# Reading the side chains of a minibinder against a thioredoxin-like protein

The target was a thioredoxin-like fold domain-containing protein from Actinomycetes.

Target sequence: MSTQTPRISSPSRVPTSSSPSGDGIVVAAGSVQVDAFIDFLCPFCKQFEGKGGPVLDELAANGAIRLVYHPMGFLDGLSTTRYSSRASAASGCASDGGHFMEYLYALFANQPPEGGPGLSDDELVELGRAVGLGDSSFAACVRQGVYLEWSSYVTATAVQRGVGGTPTVAVQGVPVPANPQTILAAVRAARAGVGG

Starting minibinder sequence: MSYEELFENVKEKYKDLFDELKKAFKEAVLSGKFPAGPYKNPESMDMVSYLTYFFQFILLYYKKHPESEIGEKLEEIIVAMYKLTRKALREQ

All structures and changes in binding described here were predicted by computation, and none was confirmed by measurement.

## Trial 1: Leu84Ile

Leu84Ile, in helix 4 of the binder, gave a large predicted loss against the starting design, which served as the template. Leu84 had no steady contact with the target, yet the variant could not be placed on the target with confidence. The contacts did not explain this, although isoleucine branches close to the backbone and may have suited the helix less well. Leucine was kept.

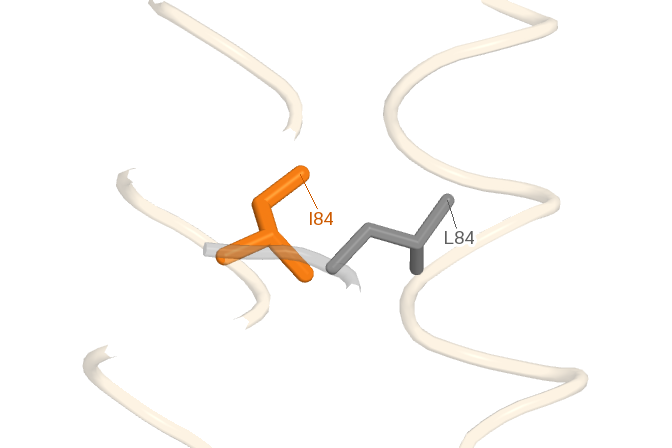
Leu84Ile is overlaid on the template's pose, with the old side chain gray and the new one orange; target residues, blue in close-ups, are too distant to appear here. The close-ups each come from a single predicted structure, whose polar contacts are dashed; the text counts only contacts that most of the models share.

## Trial 2: Gly37Glu

The binder loop substitution Gly37Glu was strongly disfavored by the calculation. Gly37 made no lasting target contact, but with glutamate there, no reliable binding arrangement emerged. Glycine permits backbone angles and close approaches that other residues tolerate poorly, and the loop may have depended on that freedom. The template stayed the same.

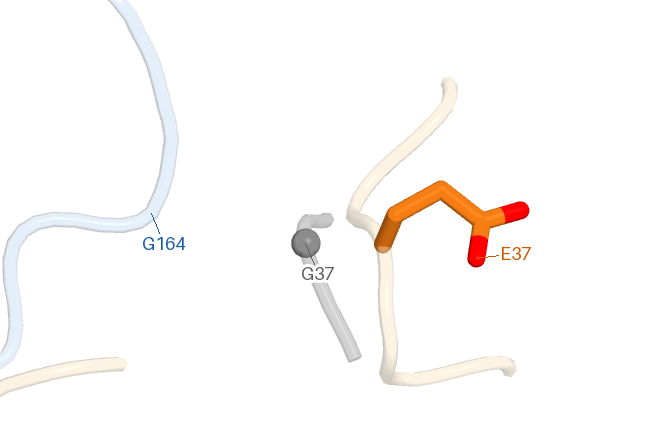
Gly37Glu is shown with Gly164 of the target.

## Trial 3: Leu89Glu

With Leu89Glu, near the end of helix 4, the binder was predicted to bind far worse. Leu89 had rested against target Val174, whereas the glutamate variant had no dependable position on the target. A carboxylate is costly to remove from water and gains little from a valine neighbor, which probably made it a poor replacement. The substitution was dropped.

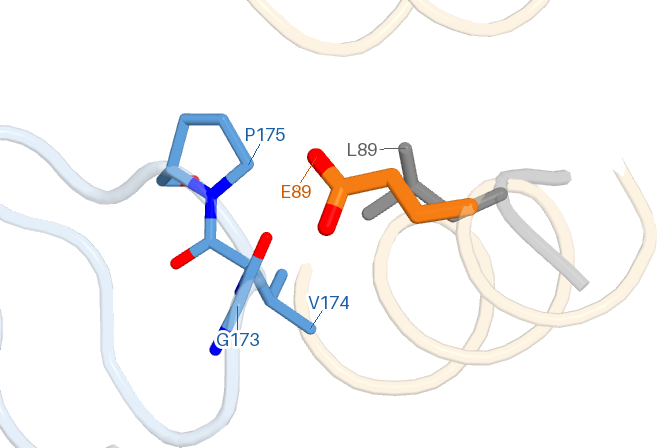
Leu89Glu is overlaid on the template's pose beside target Gly173, Val174 and Pro175.

## Trial 4: Thr52Ser

Thr52Ser, in binder helix 3, was far inferior by the score. Thr52 had touched target Pro175, and with serine the modelled complex became uncertain. Serine keeps the hydroxyl of threonine but lacks its methyl group, suggesting that this small nonpolar surface mattered against the proline ring. Threonine was retained.

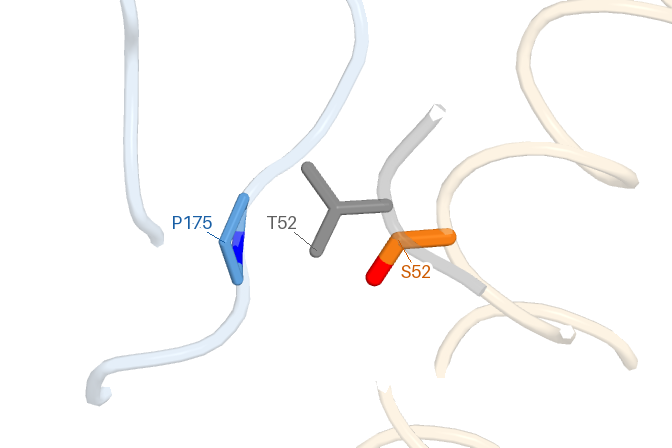
Thr52Ser is shown next to target Pro175.

## Trial 5: Phe55Glu and Leu89Tyr

Combining Phe55Glu in helix 3 with Leu89Tyr in helix 4 produced a large predicted loss. Binder Phe55 had covered target Val176, Pro177 and Thr182, while Leu89 met target Val174. The variant could not be positioned reliably. Putting a charge in place of an aromatic ring on this mostly nonpolar patch was a plausible cause, but the bulkier tyrosine could also have contributed. Neither substitution was kept.

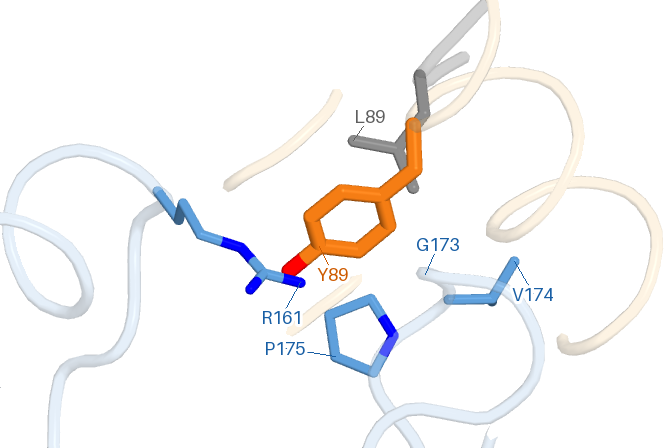
Leu89Tyr is overlaid on the template's pose with target Arg161, Gly173, Val174 and Pro175.

## Trial 6: Leu59Met and Ile78Tyr

Leu59Met in helix 3 and Ile78Tyr in helix 4 were together heavily disfavored by the calculation. Binder Leu59 had lain against target Pro177 and Thr182, and binder Ile78 against target Thr182 and Ala185. No trustworthy complex was obtained for the pair. A longer chain and a large ring may have crowded the same stretch of surface, though their effects could not be separated. The template was unchanged.

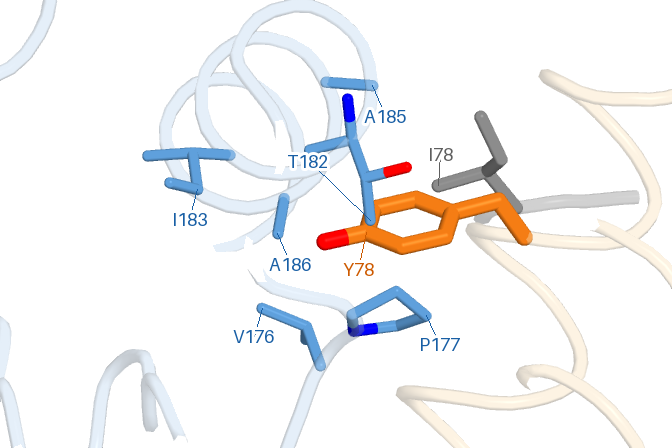
Ile78Tyr is overlaid on the template's pose among target residues including Pro177, Thr182 and Ala185.

## Trial 7: Tyr82Phe

Tyr82Phe, in helix 4, brought a predicted gain. Before and after, the binder's ring sat against target Val171, Val174, Ala186, Ala189 and Ala190. These side chains offer no hydrogen bond to a tyrosine hydroxyl, so removing it probably spared the cost of burying a polar group while preserving the fit of the ring. This variant became the template.

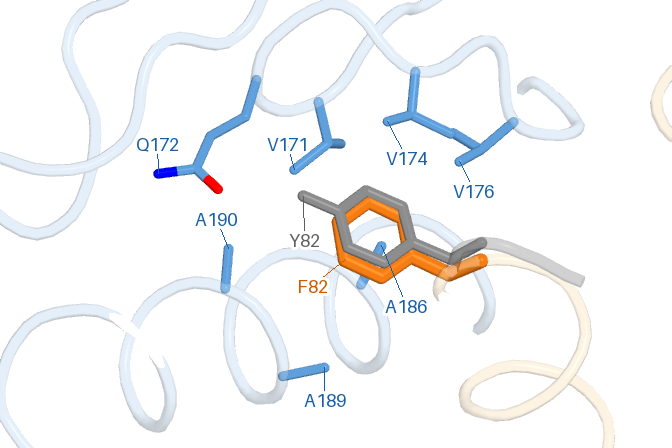
Tyr82Phe is shown with target residues including Val171, Val174, Ala186, Ala189 and Ala190.

## Trial 8: Lys64Glu and Phe82His

A variant carrying Lys64Glu in helix 3 and Phe82His in helix 4 was predicted to bind much worse than the new template. Binder Lys64 had no regular partner on the target, whereas Phe82 occupied the valine and alanine patch. The variant's placement was unresolved. A polar imidazole on that patch would fit the lesson of the tyrosine hydroxyl, but the charge reversal at position 64 could not be excluded as a cause. Both were discarded.

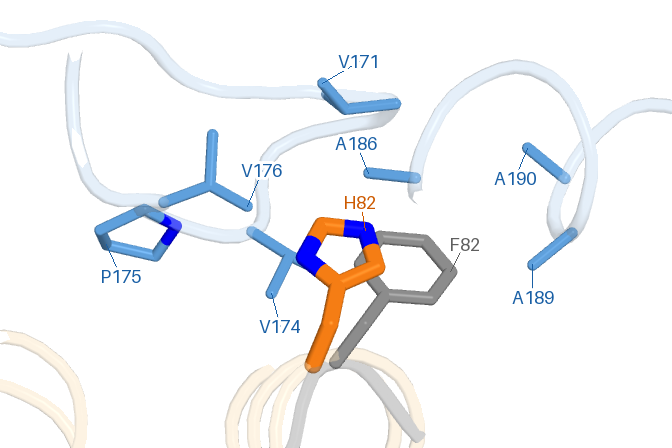
Phe82His is overlaid on the template's pose near target residues including Val171, Val174 and Ala186.

## Trial 9: Phe18Met and Leu60Asn

Phe18Met in helix 2, paired with Leu60Asn in helix 3, was far superior by the score. Binder position 18 had no steady target contact with either side chain. Leu60 had none either, but Asn60 reached target Pro177, and the binder shifted on the surface. Its Phe55 left target Val176, Pro177 and Thr182 for Val174, while its Gln56 gained contacts with target Pro175 and Val176.

The predicted gain may have come from this reseating of helix 3 along the target loop. Asn60 made a visible new contact, but Met18 could have altered the binder's internal packing, so neither could be credited alone. Both were carried into the template.

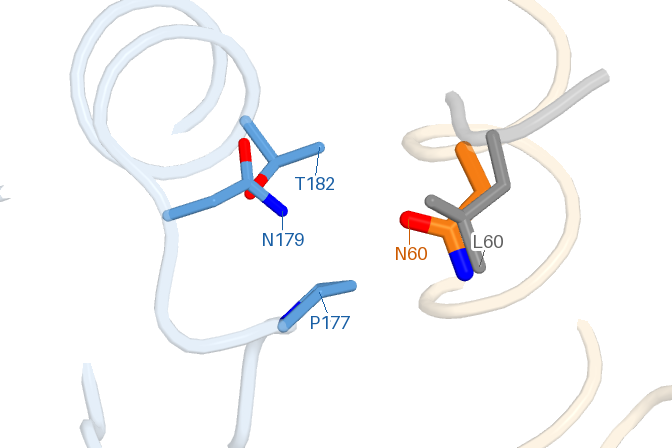
Leu60Asn is shown with target Pro177, Asn179 and Thr182, with the earlier binder superimposed on the variant's pose.

## Trial 10: Lys63Val

Lys63Val, further along helix 3, was favored by the calculation. The binder's lysine had leaned on target Asn179 and Gln181. Valine kept the Gln181 contact and exchanged Asn179 for Thr182. A compact nonpolar side chain may have fitted better against the threonine methyl and the carbon chain of glutamine, with less flexibility to lose on binding. Val63 joined the template.

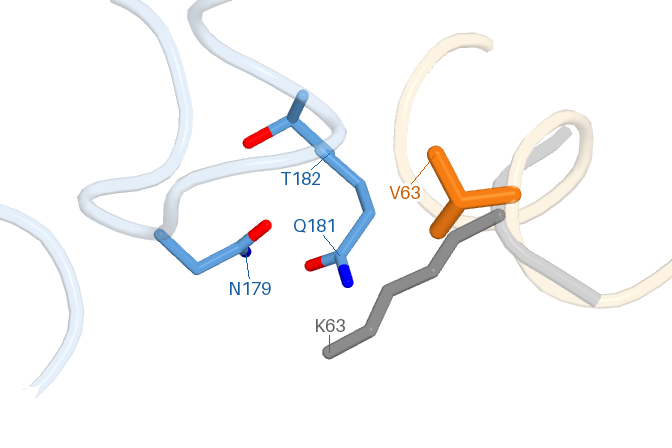
Lys63Val is shown beside target Asn179, Gln181 and Thr182.

## Trial 11: Leu59Phe

Leu59Phe, in helix 3, led to a large predicted loss. In the template, Leu59 contacted target Val176, Pro177 and Thr182. Phenylalanine instead met Val174, Val176 and Ala186, and the binder moved. Binder Tyr3 gained target Gly162 and Pro175, and binder Phe55 also reached Pro175. However, binder Gln56, Asn60 and Tyr62 lost target Pro175, Pro177 and Ala185, respectively. The ring apparently did not fit the space that leucine filled, and the new contacts did not compensate. Leu59 stayed.

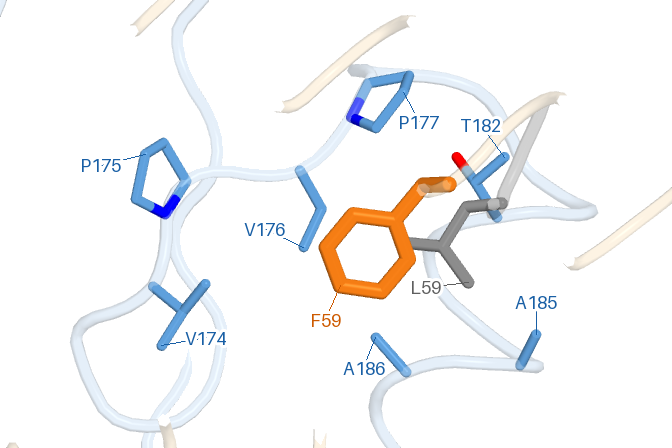
Leu59Phe is shown among target residues including Val174, Val176, Pro177, Thr182 and Ala186.

## Trial 12: Leu59Lys and Val79Lys

With Leu59Lys in helix 3 and Val79Lys in helix 4, the binder was predicted to bind far worse. Leu59 had sat on target Val176, Pro177 and Thr182, and Val79 on target Ala189 and Ala192. The variant yielded no convincing complex. Neither patch offered an acidic partner for lysine, so either charge, or both, could have been responsible. The pair was set aside.

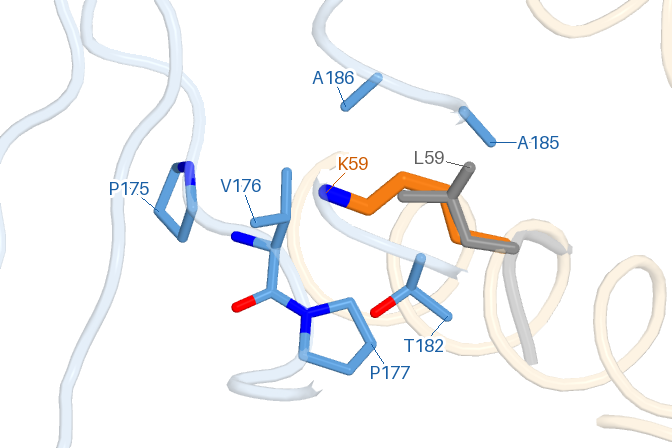
Leu59Lys is overlaid on the template's pose with target residues including Val176, Pro177 and Thr182.

## Trial 13: Tyr50Phe

Tyr50Phe, in helix 3, left predicted binding about the same. Neither ring made a persistent contact with the target. The chemical change matched that at binder position 82, but here the hydroxyl lay outside the interface and its removal presumably mattered little. The template kept Tyr50.

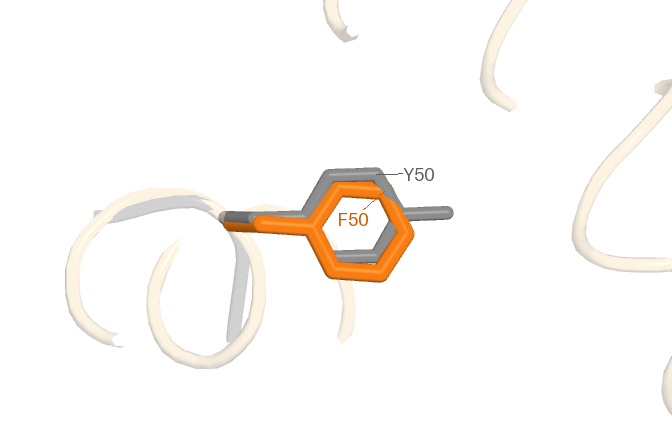
Tyr50Phe is shown with no target residue near enough to draw.

## Trial 14: Leu59Tyr

The helix 3 substitution Leu59Tyr was markedly inferior by the score. Tyrosine retained leucine's contact with target Pro177, but gave up Val176 and Thr182 and reached Asn179. As the binder shifted, its Phe55 returned from target Val174 to Val176, Pro177 and Thr182, and its Gln56 lost target Pro175 and Val176. This undid much of the rearrangement seen in trial 9, again suggesting that the template's seating left too little room for a ring here. Leucine was retained.

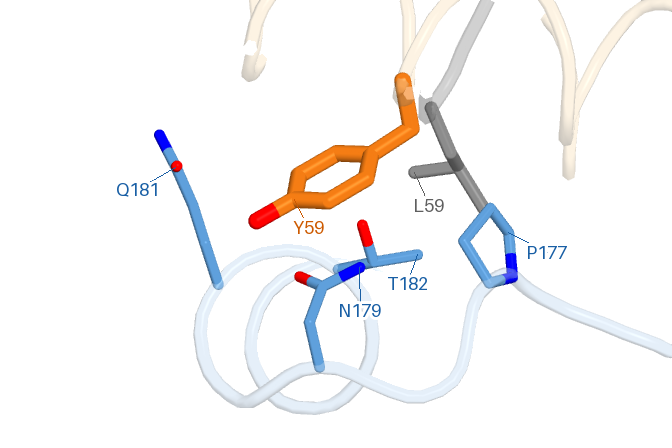
Leu59Tyr is shown with target Pro177, Asn179, Gln181 and Thr182, with the earlier binder superimposed on the variant's pose.

## Trial 15: Leu59Glu

Leu59Glu, at the same binder position, was strongly disfavored by the calculation. Leucine's contacts with target Val176, Pro177 and Thr182 gave way to a complex too uncertain to interpret. Glutamate is close to leucine in size, so charge on a largely nonpolar surface was a likelier problem than bulk. The template stood.

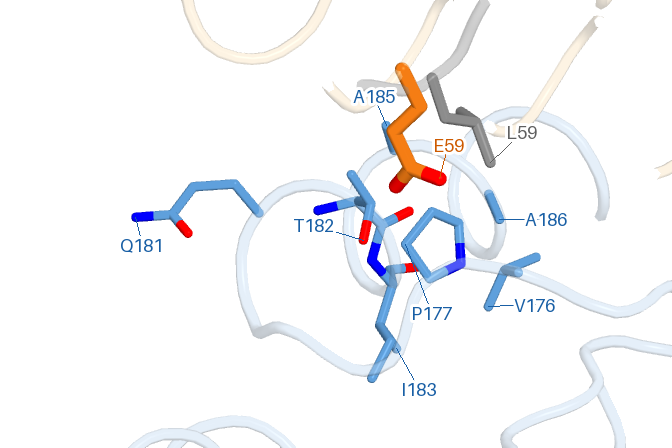
Leu59Glu is overlaid on the template's pose near target residues including Val176, Pro177 and Thr182.

## Trial 16: Arg86Met

Arg86Met, in helix 4, was roughly level with the template by the score. The binder's arginine had touched target Gln172 and Val174, while methionine touched only Val174. This suggested that nonpolar contact with the valine was sufficient and that the positive charge was dispensable. With no predicted gain, Arg86 remained.

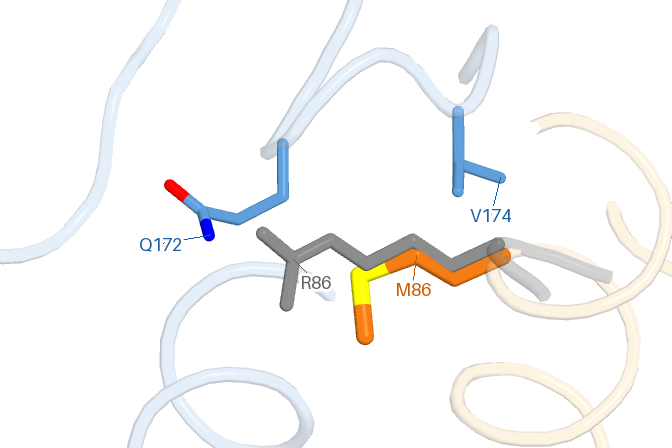
Arg86Met is shown beside target Gln172 and Val174.

## Trial 17: Ile78His

Ile78His, in helix 4, caused a large predicted loss. Binder Ile78 only grazed target Ala185 and Ala189 in this template, yet the histidine variant had no well-defined placement. Such light contacts hardly explained the result. Isoleucine may have supported the packing between the binder's helices in a way that a polar ring could not, which would also be compatible with the tyrosine in trial 6. Ile78 was kept.

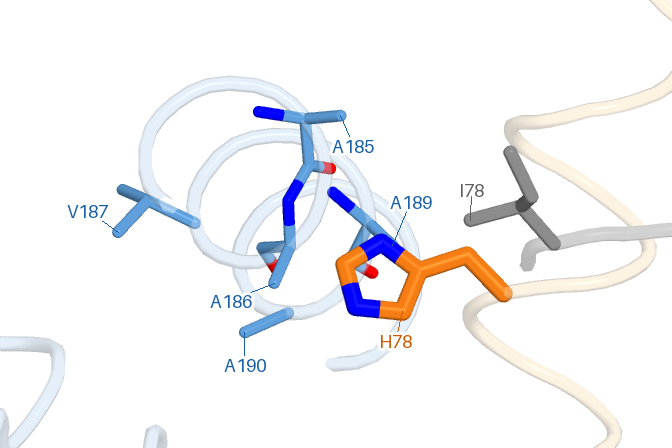
Ile78His is overlaid on the template's pose with target residues including Ala185, Ala186 and Ala189.

## Trial 18: Phe82Ile and Leu89Phe

Phe82Ile and Leu89Phe, both in helix 4, gave a variant predicted to bind much worse. Binder Phe82 had spanned target Val171, Gln172, Val174, Ala189 and Ala190, and Leu89 had adjoined target Val174. Although both replacements were hydrophobic, no reliable complex resulted. Isoleucine may have underfilled the broad patch, or phenylalanine may have crowded position 89. Neither was adopted.

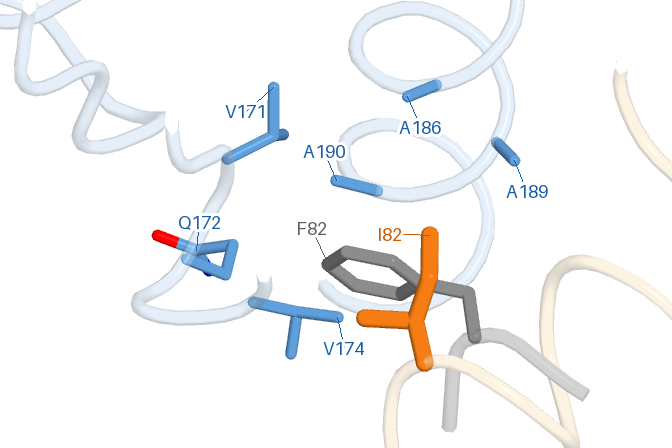
Phe82Ile is shown with target Val171, Gln172, Val174, Ala186, Ala189 and Ala190.

## The best design

The best design carried Phe18Met, Leu60Asn, Lys63Val and Tyr82Phe. It was predicted to bind far better than the starting design, and its interface was modelled with confidence.

Final sequence: MSYEELFENVKEKYKDLMDELKKAFKEAVLSGKFPAGPYKNPESMDMVSYLTYFFQFILNYYVKHPESEIGEKLEEIIVAMFKLTRKALREQ

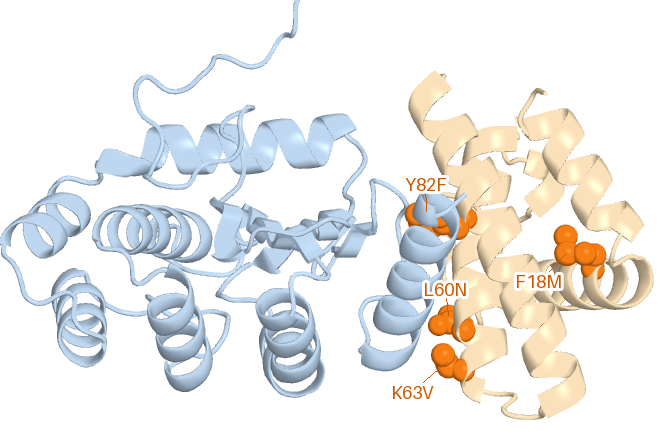
The whole final complex is shown with the target pale blue, the binder pale orange and the side chains that differ from the start as orange spheres.

## What this target wants from a binder

The predictions favored a closely fitted, mostly nonpolar face, formed by binder helices 3 and 4, over the target's strand, loop and helix from Val171 to Ala192. At binder position 82, phenylalanine suited the valine and alanine patch better than tyrosine. At position 59, facing target Val176, Pro177 and Thr182, leucine was preferred to an aromatic ring or a carboxylate.

Around these, the calculation favored threonine over serine at binder position 52, valine over lysine at 63, and leucine over glutamate at 89. Position 86 accepted arginine or methionine against target Val174. Met18 and Asn60 were favored as a pair, in an arrangement that set binder Phe55, Gln56 and Asn60 along target Val174 to Pro177. Binder Tyr62 and Val79 covered alanines of the target helix.

The predictions argued against placing charges on these nonpolar patches and against adding rings at binder positions 59 and 78. They also called for care at binder Gly37 and Leu84, where single substitutions brought large predicted losses even though neither residue was in steady contact with the target.